# Exploring a nanobody interface with a DUF2383 protein

The target is a DUF2383 domain-containing protein, or possibly one domain of it. Its site is mostly helical, mixing leucine, methionine and phenylalanine with polar and charged side chains.

Target sequence: MSRAHIIAVGMINSRFVELLAGNTSAQLHAETSMAIEMAHSLGAIDTSEHRHFVARQDRILERQHQDLMAKLEGFRA

Starting nanobody: QVQLQESGGGLVQAGGSLRLSCAASGTDISDSLSGWYRQAPGKEREFVATIRAADYARYADSVKGRFTISRDNAKNTVYLQMNSLKPEDTAVYYCAVLELDGSSSAYWGQGTQVTVSS

The two are predicted to dock like this:
Amino acid sequence: MSRAHIIAVGMINSRFVELLAGNTSAQLHAETSMAIEMAHSLGAIDTSEHRHFVARQDRILERQHQDLMAKLEGFRA
Amino acid sequence: QVQLQESGGGLVQAGGSLRLSCAASGTDISDSLSGWYRQAPGKEREFVATIRAADYARYADSVKGRFTISRDNAKNTVYLQMNSLKPEDTAVYYCAVLELDGSSSAYWGQGTQVTVSS
Repeated sequence: MSRAHIIAVGMINSRFVELLAGNTSAQLHAETSMAIEMAHSLGAIDTSEHRHFVARQDRILERQHQDLMAKLEGFRA
Repeated sequence: QVQLQESGGGLVQAGGSLRLSCAASGTDISDSLSGWYRQAPGKEREFVATIRAADYARYADSVKGRFTISRDNAKNTVYLQMNSLKPEDTAVYYCAVLELDGSSSAYWGQGTQVTVSS
């Protein structure tokens, strides 16, 4: 593993930890996307890893959105 | 106090367009789930569109391709651009905001009438 790869994956994974802990902020999602795209553009992660991280963030976005919609609808009562 | 002020409703002919606005005060929409729901007479309130973090938006199937939700964080305002309107879109449209600050407080506007005539 290159030093660049270790650093990149570490930065990406630390953002995923916060996302999975329930942080839904726009800033955290932007940081996560930037970390993934920067790592791929610099060659620190390969195309397969890039596809994996993008797909993981998309699934988290979808789940967070659905959870937030359910909470919003629950308050209408 | 949180207030949501809706505007932009009215009477329009089928095929026409309207733009709804929801100006929020007392809460910051930049890190909220904001959206639009509608209720036609005798029907339950139904989801139309929502937007949140990274401008991630979702739409009801019945409005996809015709409606666009957006926001202007500097004006603390959420918009719903409604194109190709149909009589079936006739309803009271409600703005809703869910705060994401751990309180999970939710707010609803008073509604704005949209009437689409043939």

Numbering runs sequentially along each chain, without an antibody scheme. All structures and effects on binding are computed estimates, untested by experiment. Each variant makes replacements in the template, the best nanobody so far.

## T50V

Is T50V a favourable change for binding?

Prediction: No, it is strongly unfavourable.

In CDR2, T50 lies against target H65 and hydrogen-bonds to it. Valine is similar in size but lacks the hydroxyl, and the variant has no reliable modelled placement. The polar contact probably matters in this template.

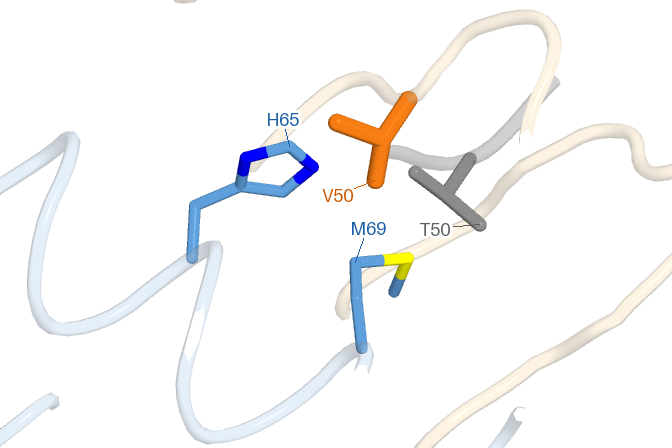
T50V beside target H65 and M69, with the old side chain gray, the new one orange and target residues blue. Each close-up shows one of several predicted models, with close polar atoms joined by dashes; only those that persist from model to model count as bonds in the text.

## D31L and T50M

What is the effect of D31L with T50M on binding?

Prediction: Strongly negative.

D31, in CDR1, has no steady target contact, while methionine at 50 again removes the hydroxyl that bonds to target H65. That loss may contribute, but the binding geometry is uncertain and the replacements are not separated.

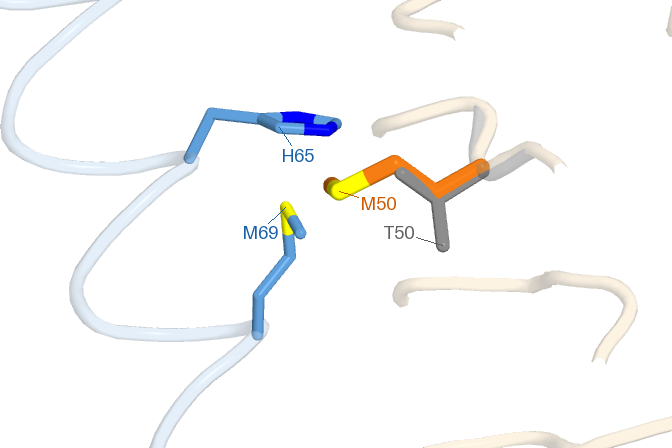
T50M near target H65 and M69, with the variant laid onto the template's pose.

## D31Y and I51D

Do D31Y and I51D tighten or loosen the modelled complex?

Prediction: They loosen it greatly.

Neither original residue steadily touches the target, and the variant cannot be placed reliably, so contacts do not explain this. Position 51 usually faces into the nanobody's core, where a charge could disturb the fold.

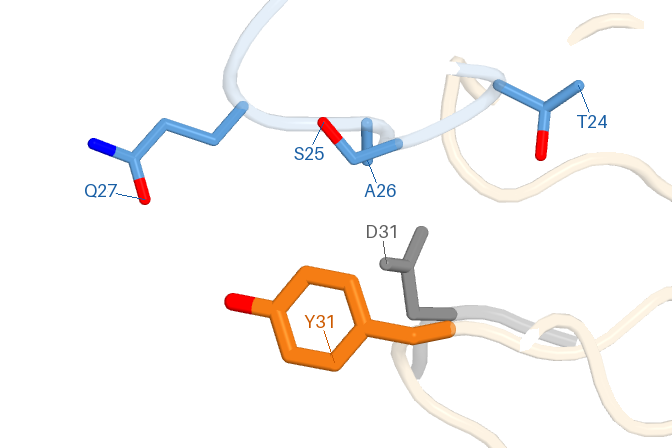
D31Y overlaid on the template's pose, near target T24, S25, A26 and Q27.

## L98T

How does the L98T variant bind compared with the template?

Prediction: It binds much more weakly.

L98, in CDR3, nestles among target L68, L72 and F75. Threonine is shorter and polar, so it probably covers this oily patch poorly. No dependable arrangement emerges for the variant.

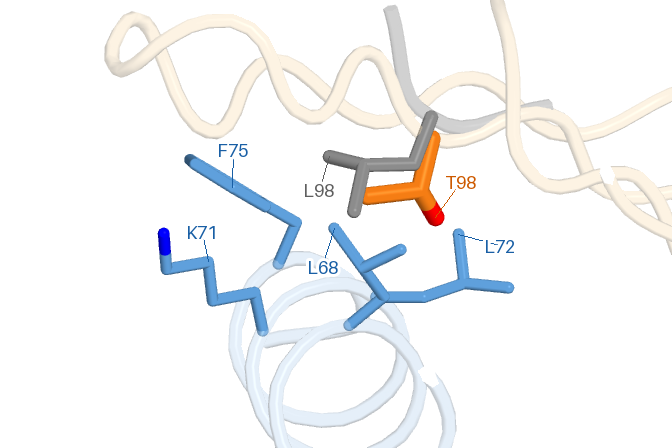
L98T superimposed on the template's pose, with target L68, K71, L72 and F75.

## L33T and A54P

Would you call L33T with A54P favourable for binding?

Prediction: No, highly unfavourable.

L33, in CDR1, rests on target L68 and M69, while A54, in CDR2, only grazes target A26. The variant's position is unresolved. Threonine may sacrifice hydrophobic contact, although an effect of proline on the loop cannot be excluded.

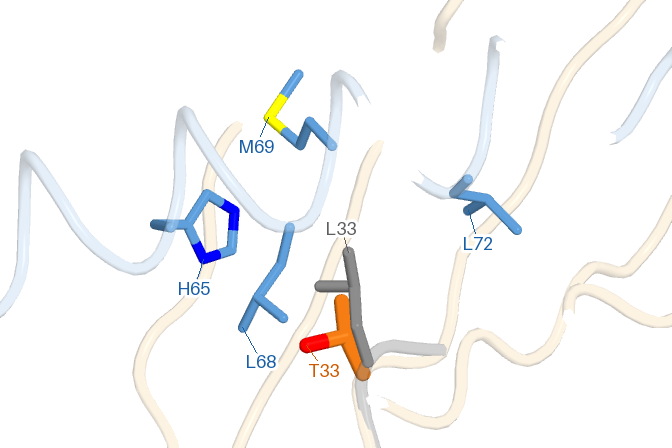
L33T laid onto the template's pose, beside target H65, L68, M69 and L72.

## R52T and S104I

How do R52T and S104I affect binding?

Prediction: Negatively.

R52, in CDR2, hydrogen-bonds to target Q64 and leans on target H65. S104, in CDR3, skims target K71 and F75. Threonine may be too short to replace arginine, but without a trustworthy structure neither replacement can be singled out.

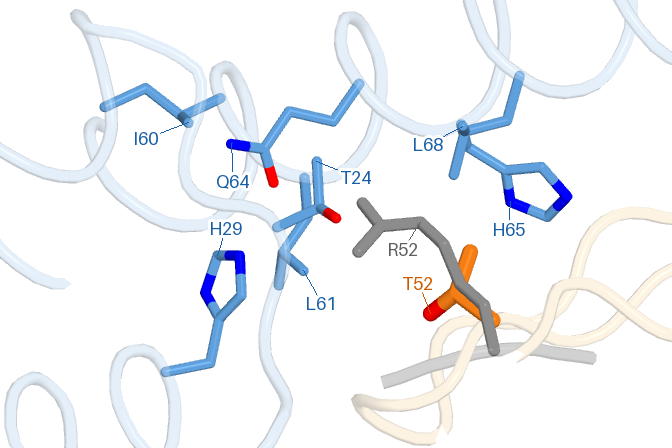
R52T with nearby target residues including L61, Q64, H65 and L68.

## L33Y and R52Y

In the model, do L33Y and R52Y tighten or loosen the complex?

Prediction: They tighten it, and this variant becomes the template.

Y33 keeps leucine's contacts with target L68 and M69, adds packing against target H65 and L72, and hydrogen-bonds to that histidine. Y52 spreads over target L61, Q64, H65 and L68, bonding to the backbone of L61.

Tyrosine's broad ring and hydroxyl seem suited to this mixed surface, though the credit belongs to the pair. Elsewhere, binder A53 loses its packing against target A26, as does binder L98 against target F75.

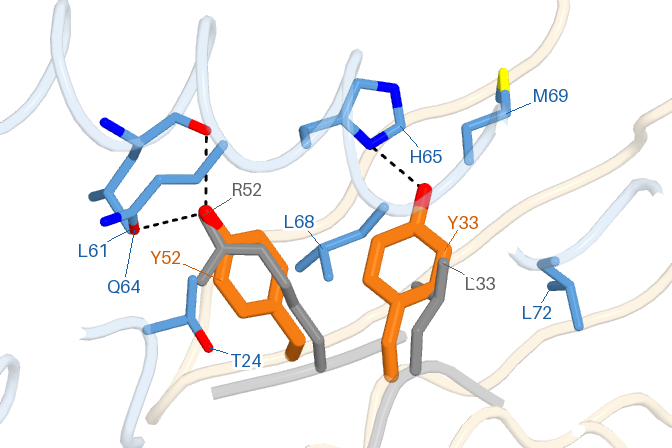
R52Y and L33Y with target residues including L61, Q64, H65, L68, M69 and L72.

## A54N and A106G

How does the variant with A54N and A106G compare with the template?

Prediction: It binds more tightly, and both replacements carry forward.

A54 has no steady contact in this template, whereas N54 brushes target A26, H29, A30 and S33. In CDR3, G106 keeps alanine's light touch on target L72 and adds one on target F75.

That phenylalanine also regains contact with binder L98, while binder W108 packs against it and bonds to its backbone. Glycine may let CDR3 settle closer, but its contribution is not isolated.

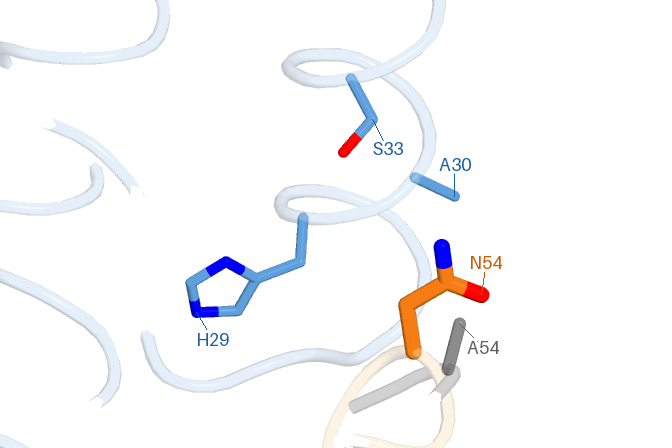
A54N beside target H29, A30 and S33.

## N54P and R58Y

Is combining N54P with R58Y favourable for binding?

Prediction: It is about neutral, so the template stays.

P54 rests against target A26. In CDR2, Y58 keeps arginine's packing against target H65 but gives up the salt bridge to target E62. Binder Y56 gains contact with target H29 and loses its hydrogen bond to target E62, while binder Y52 loses one to target Q64. New packing may offset the polar losses.

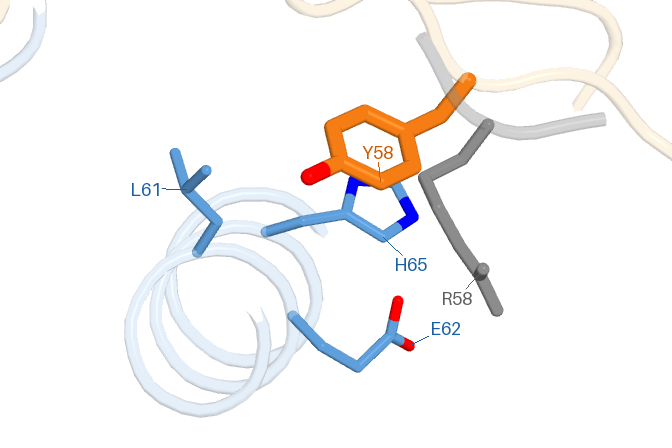
R58Y beside target L61, E62 and H65.

## Y52I and G106A

What effect do Y52I and G106A have on binding?

Prediction: A strongly negative one.

Isoleucine cannot supply Y52's hydrogen bonds to target Q64 and the target L61 backbone. Alanine restores a methyl group near target L72 and F75. Either could hurt, and the model leaves the new contacts uncertain.

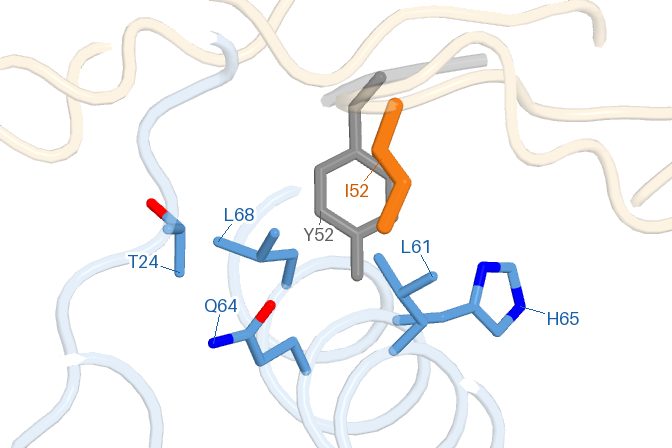
Y52I among target T24, L61, Q64, H65 and L68.

## D31T

Does D31T tighten or loosen the computed complex?

Prediction: Neither appreciably, and the template is retained.

Aspartate has no steady partner, and threonine merely grazes target A26, while binder W108 loses its packing against target F75. Position 31 appears peripheral to the interface.

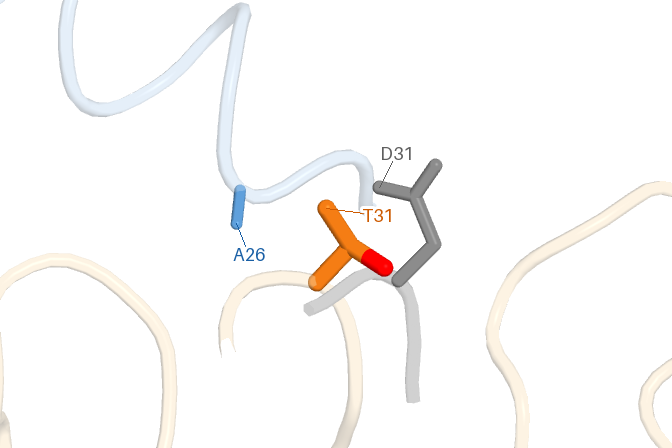
D31T near target A26.

## A53I and N54F

How well does the variant with A53I and N54F bind, relative to the template?

Prediction: It binds far more weakly.

In CDR2, A53 contacts target H29, and isoleucine extends this to target A26 and L61. F54 trades asparagine's light contacts for packing against target H29. These contacts do not explain the loss, though two bulky neighbours might strain the loop.

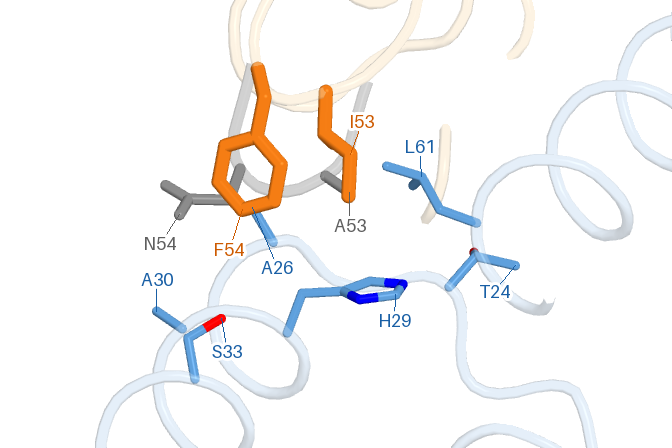
A53I and N54F with target residues including A26, H29, S33 and L61.

## G106Q

Could you say whether G106Q favours binding?

Prediction: No, it is very unfavourable.

G106 sits just within reach of target L72 and F75. The variant finds no convincing fit, suggesting that there is little room for a long polar side chain beside this hydrophobic patch.

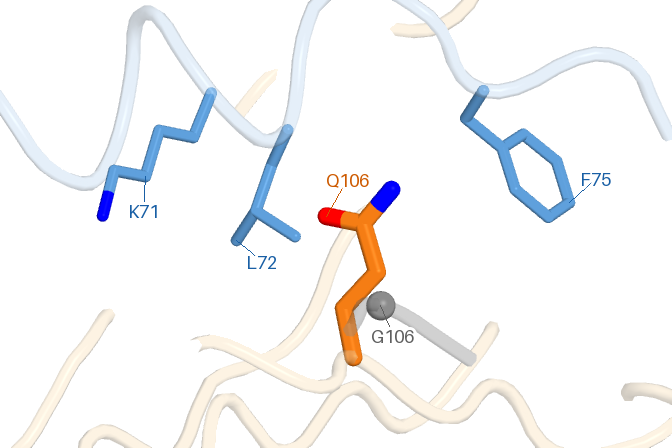
G106Q near target K71, L72 and F75.

## L98W

Briefly, what is the effect of L98W on binding?

Prediction: Very negative.

L98 now fits against target L68, K71, L72 and F75. With tryptophan, the complex cannot be modelled with confidence. Since threonine also fares badly here, the position probably needs both hydrophobicity and moderate size.

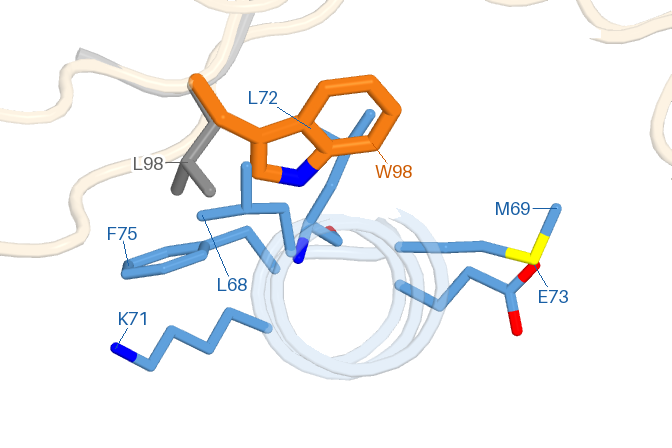
L98W overlaid on the template's pose, with target residues including L68, K71, L72 and F75.

## A57K

Does A57K make the modelled complex tighter or looser?

Prediction: Tighter, and the variant becomes the template.

Neither alanine nor lysine at this CDR2 position steadily contacts the target. Neighbouring Y56 gains packing against target H65, while binder W108 loses its packing and backbone hydrogen bond with target F75. The benefit seems indirect, and the contacts leave its cause unclear.

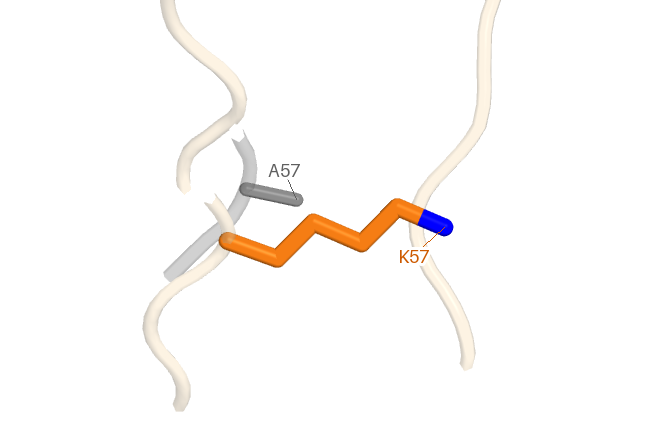
A57K, with no target residue close enough to be drawn.

## S104V and S105K

Compared with the template, how does the variant with S104V and S105K bind?

Prediction: It binds much more weakly.

In CDR3, S104 lies against target K71 and S105 brushes target F75. The variant has no well-defined placement. Valine may crowd the contact, or the new lysine may repel target K71.

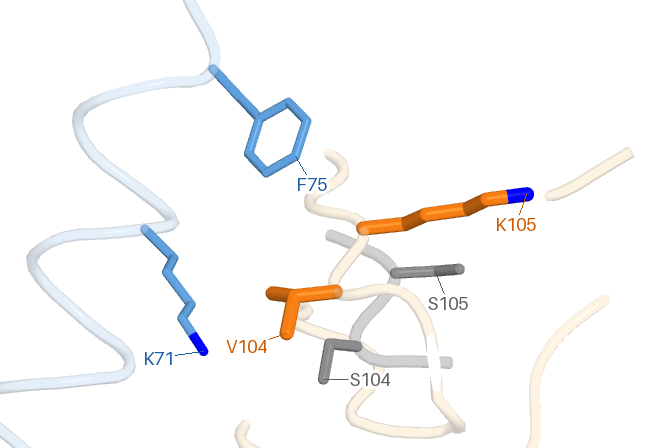
S104V and S105K beside target K71 and F75.

## What this target wants

The best design carries L33Y, R52Y, A54N, A57K and A106G. It is predicted to bind far better than the starting nanobody, with moderate confidence in its interface.

Final sequence: QVQLQESGGGLVQAGGSLRLSCAASGTDISDSYSGWYRQAPGKEREFVATIYANDYKRYADSVKGRFTISRDNAKNTVYLQMNSLKPEDTAVYYCAVLELDGSSSGYWGQGTQVTVSS

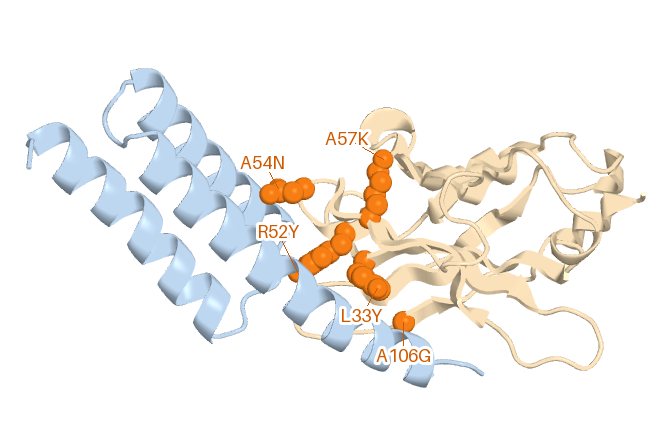
The final complex, with the target pale blue, the binder pale orange and side chains that differ from the start as orange spheres.

The predictions favour tyrosines at binder positions 33 and 52, covering the target helix from L61 to L72. In the final model, Y33 hydrogen-bonds to target H65, and Y52 to target Q64 and the target T24 backbone. They also favour a medium-sized hydrophobic residue, leucine, at 98, with binder F47, A96, L100 and W108 extending the nonpolar contact.

Polar partners surround this centre: binder Y56 and R58 engage target E62, binder Y37 meets target E73, and binder N54 meets target S33. Lysine is preferred to alanine at 57, despite making no steady contact.

The predictions argue against shrinking or enlarging L98, placing glutamine at 106, or removing the hydroxyl of T50, although that was tried only in the starting design and T50 is not among the final contacts. More tentatively, because the replacements come in pairs, they discourage a charge at 51, short branched residues at 33 and 52, and added bulk at 53 and 54 or at 104 and 105.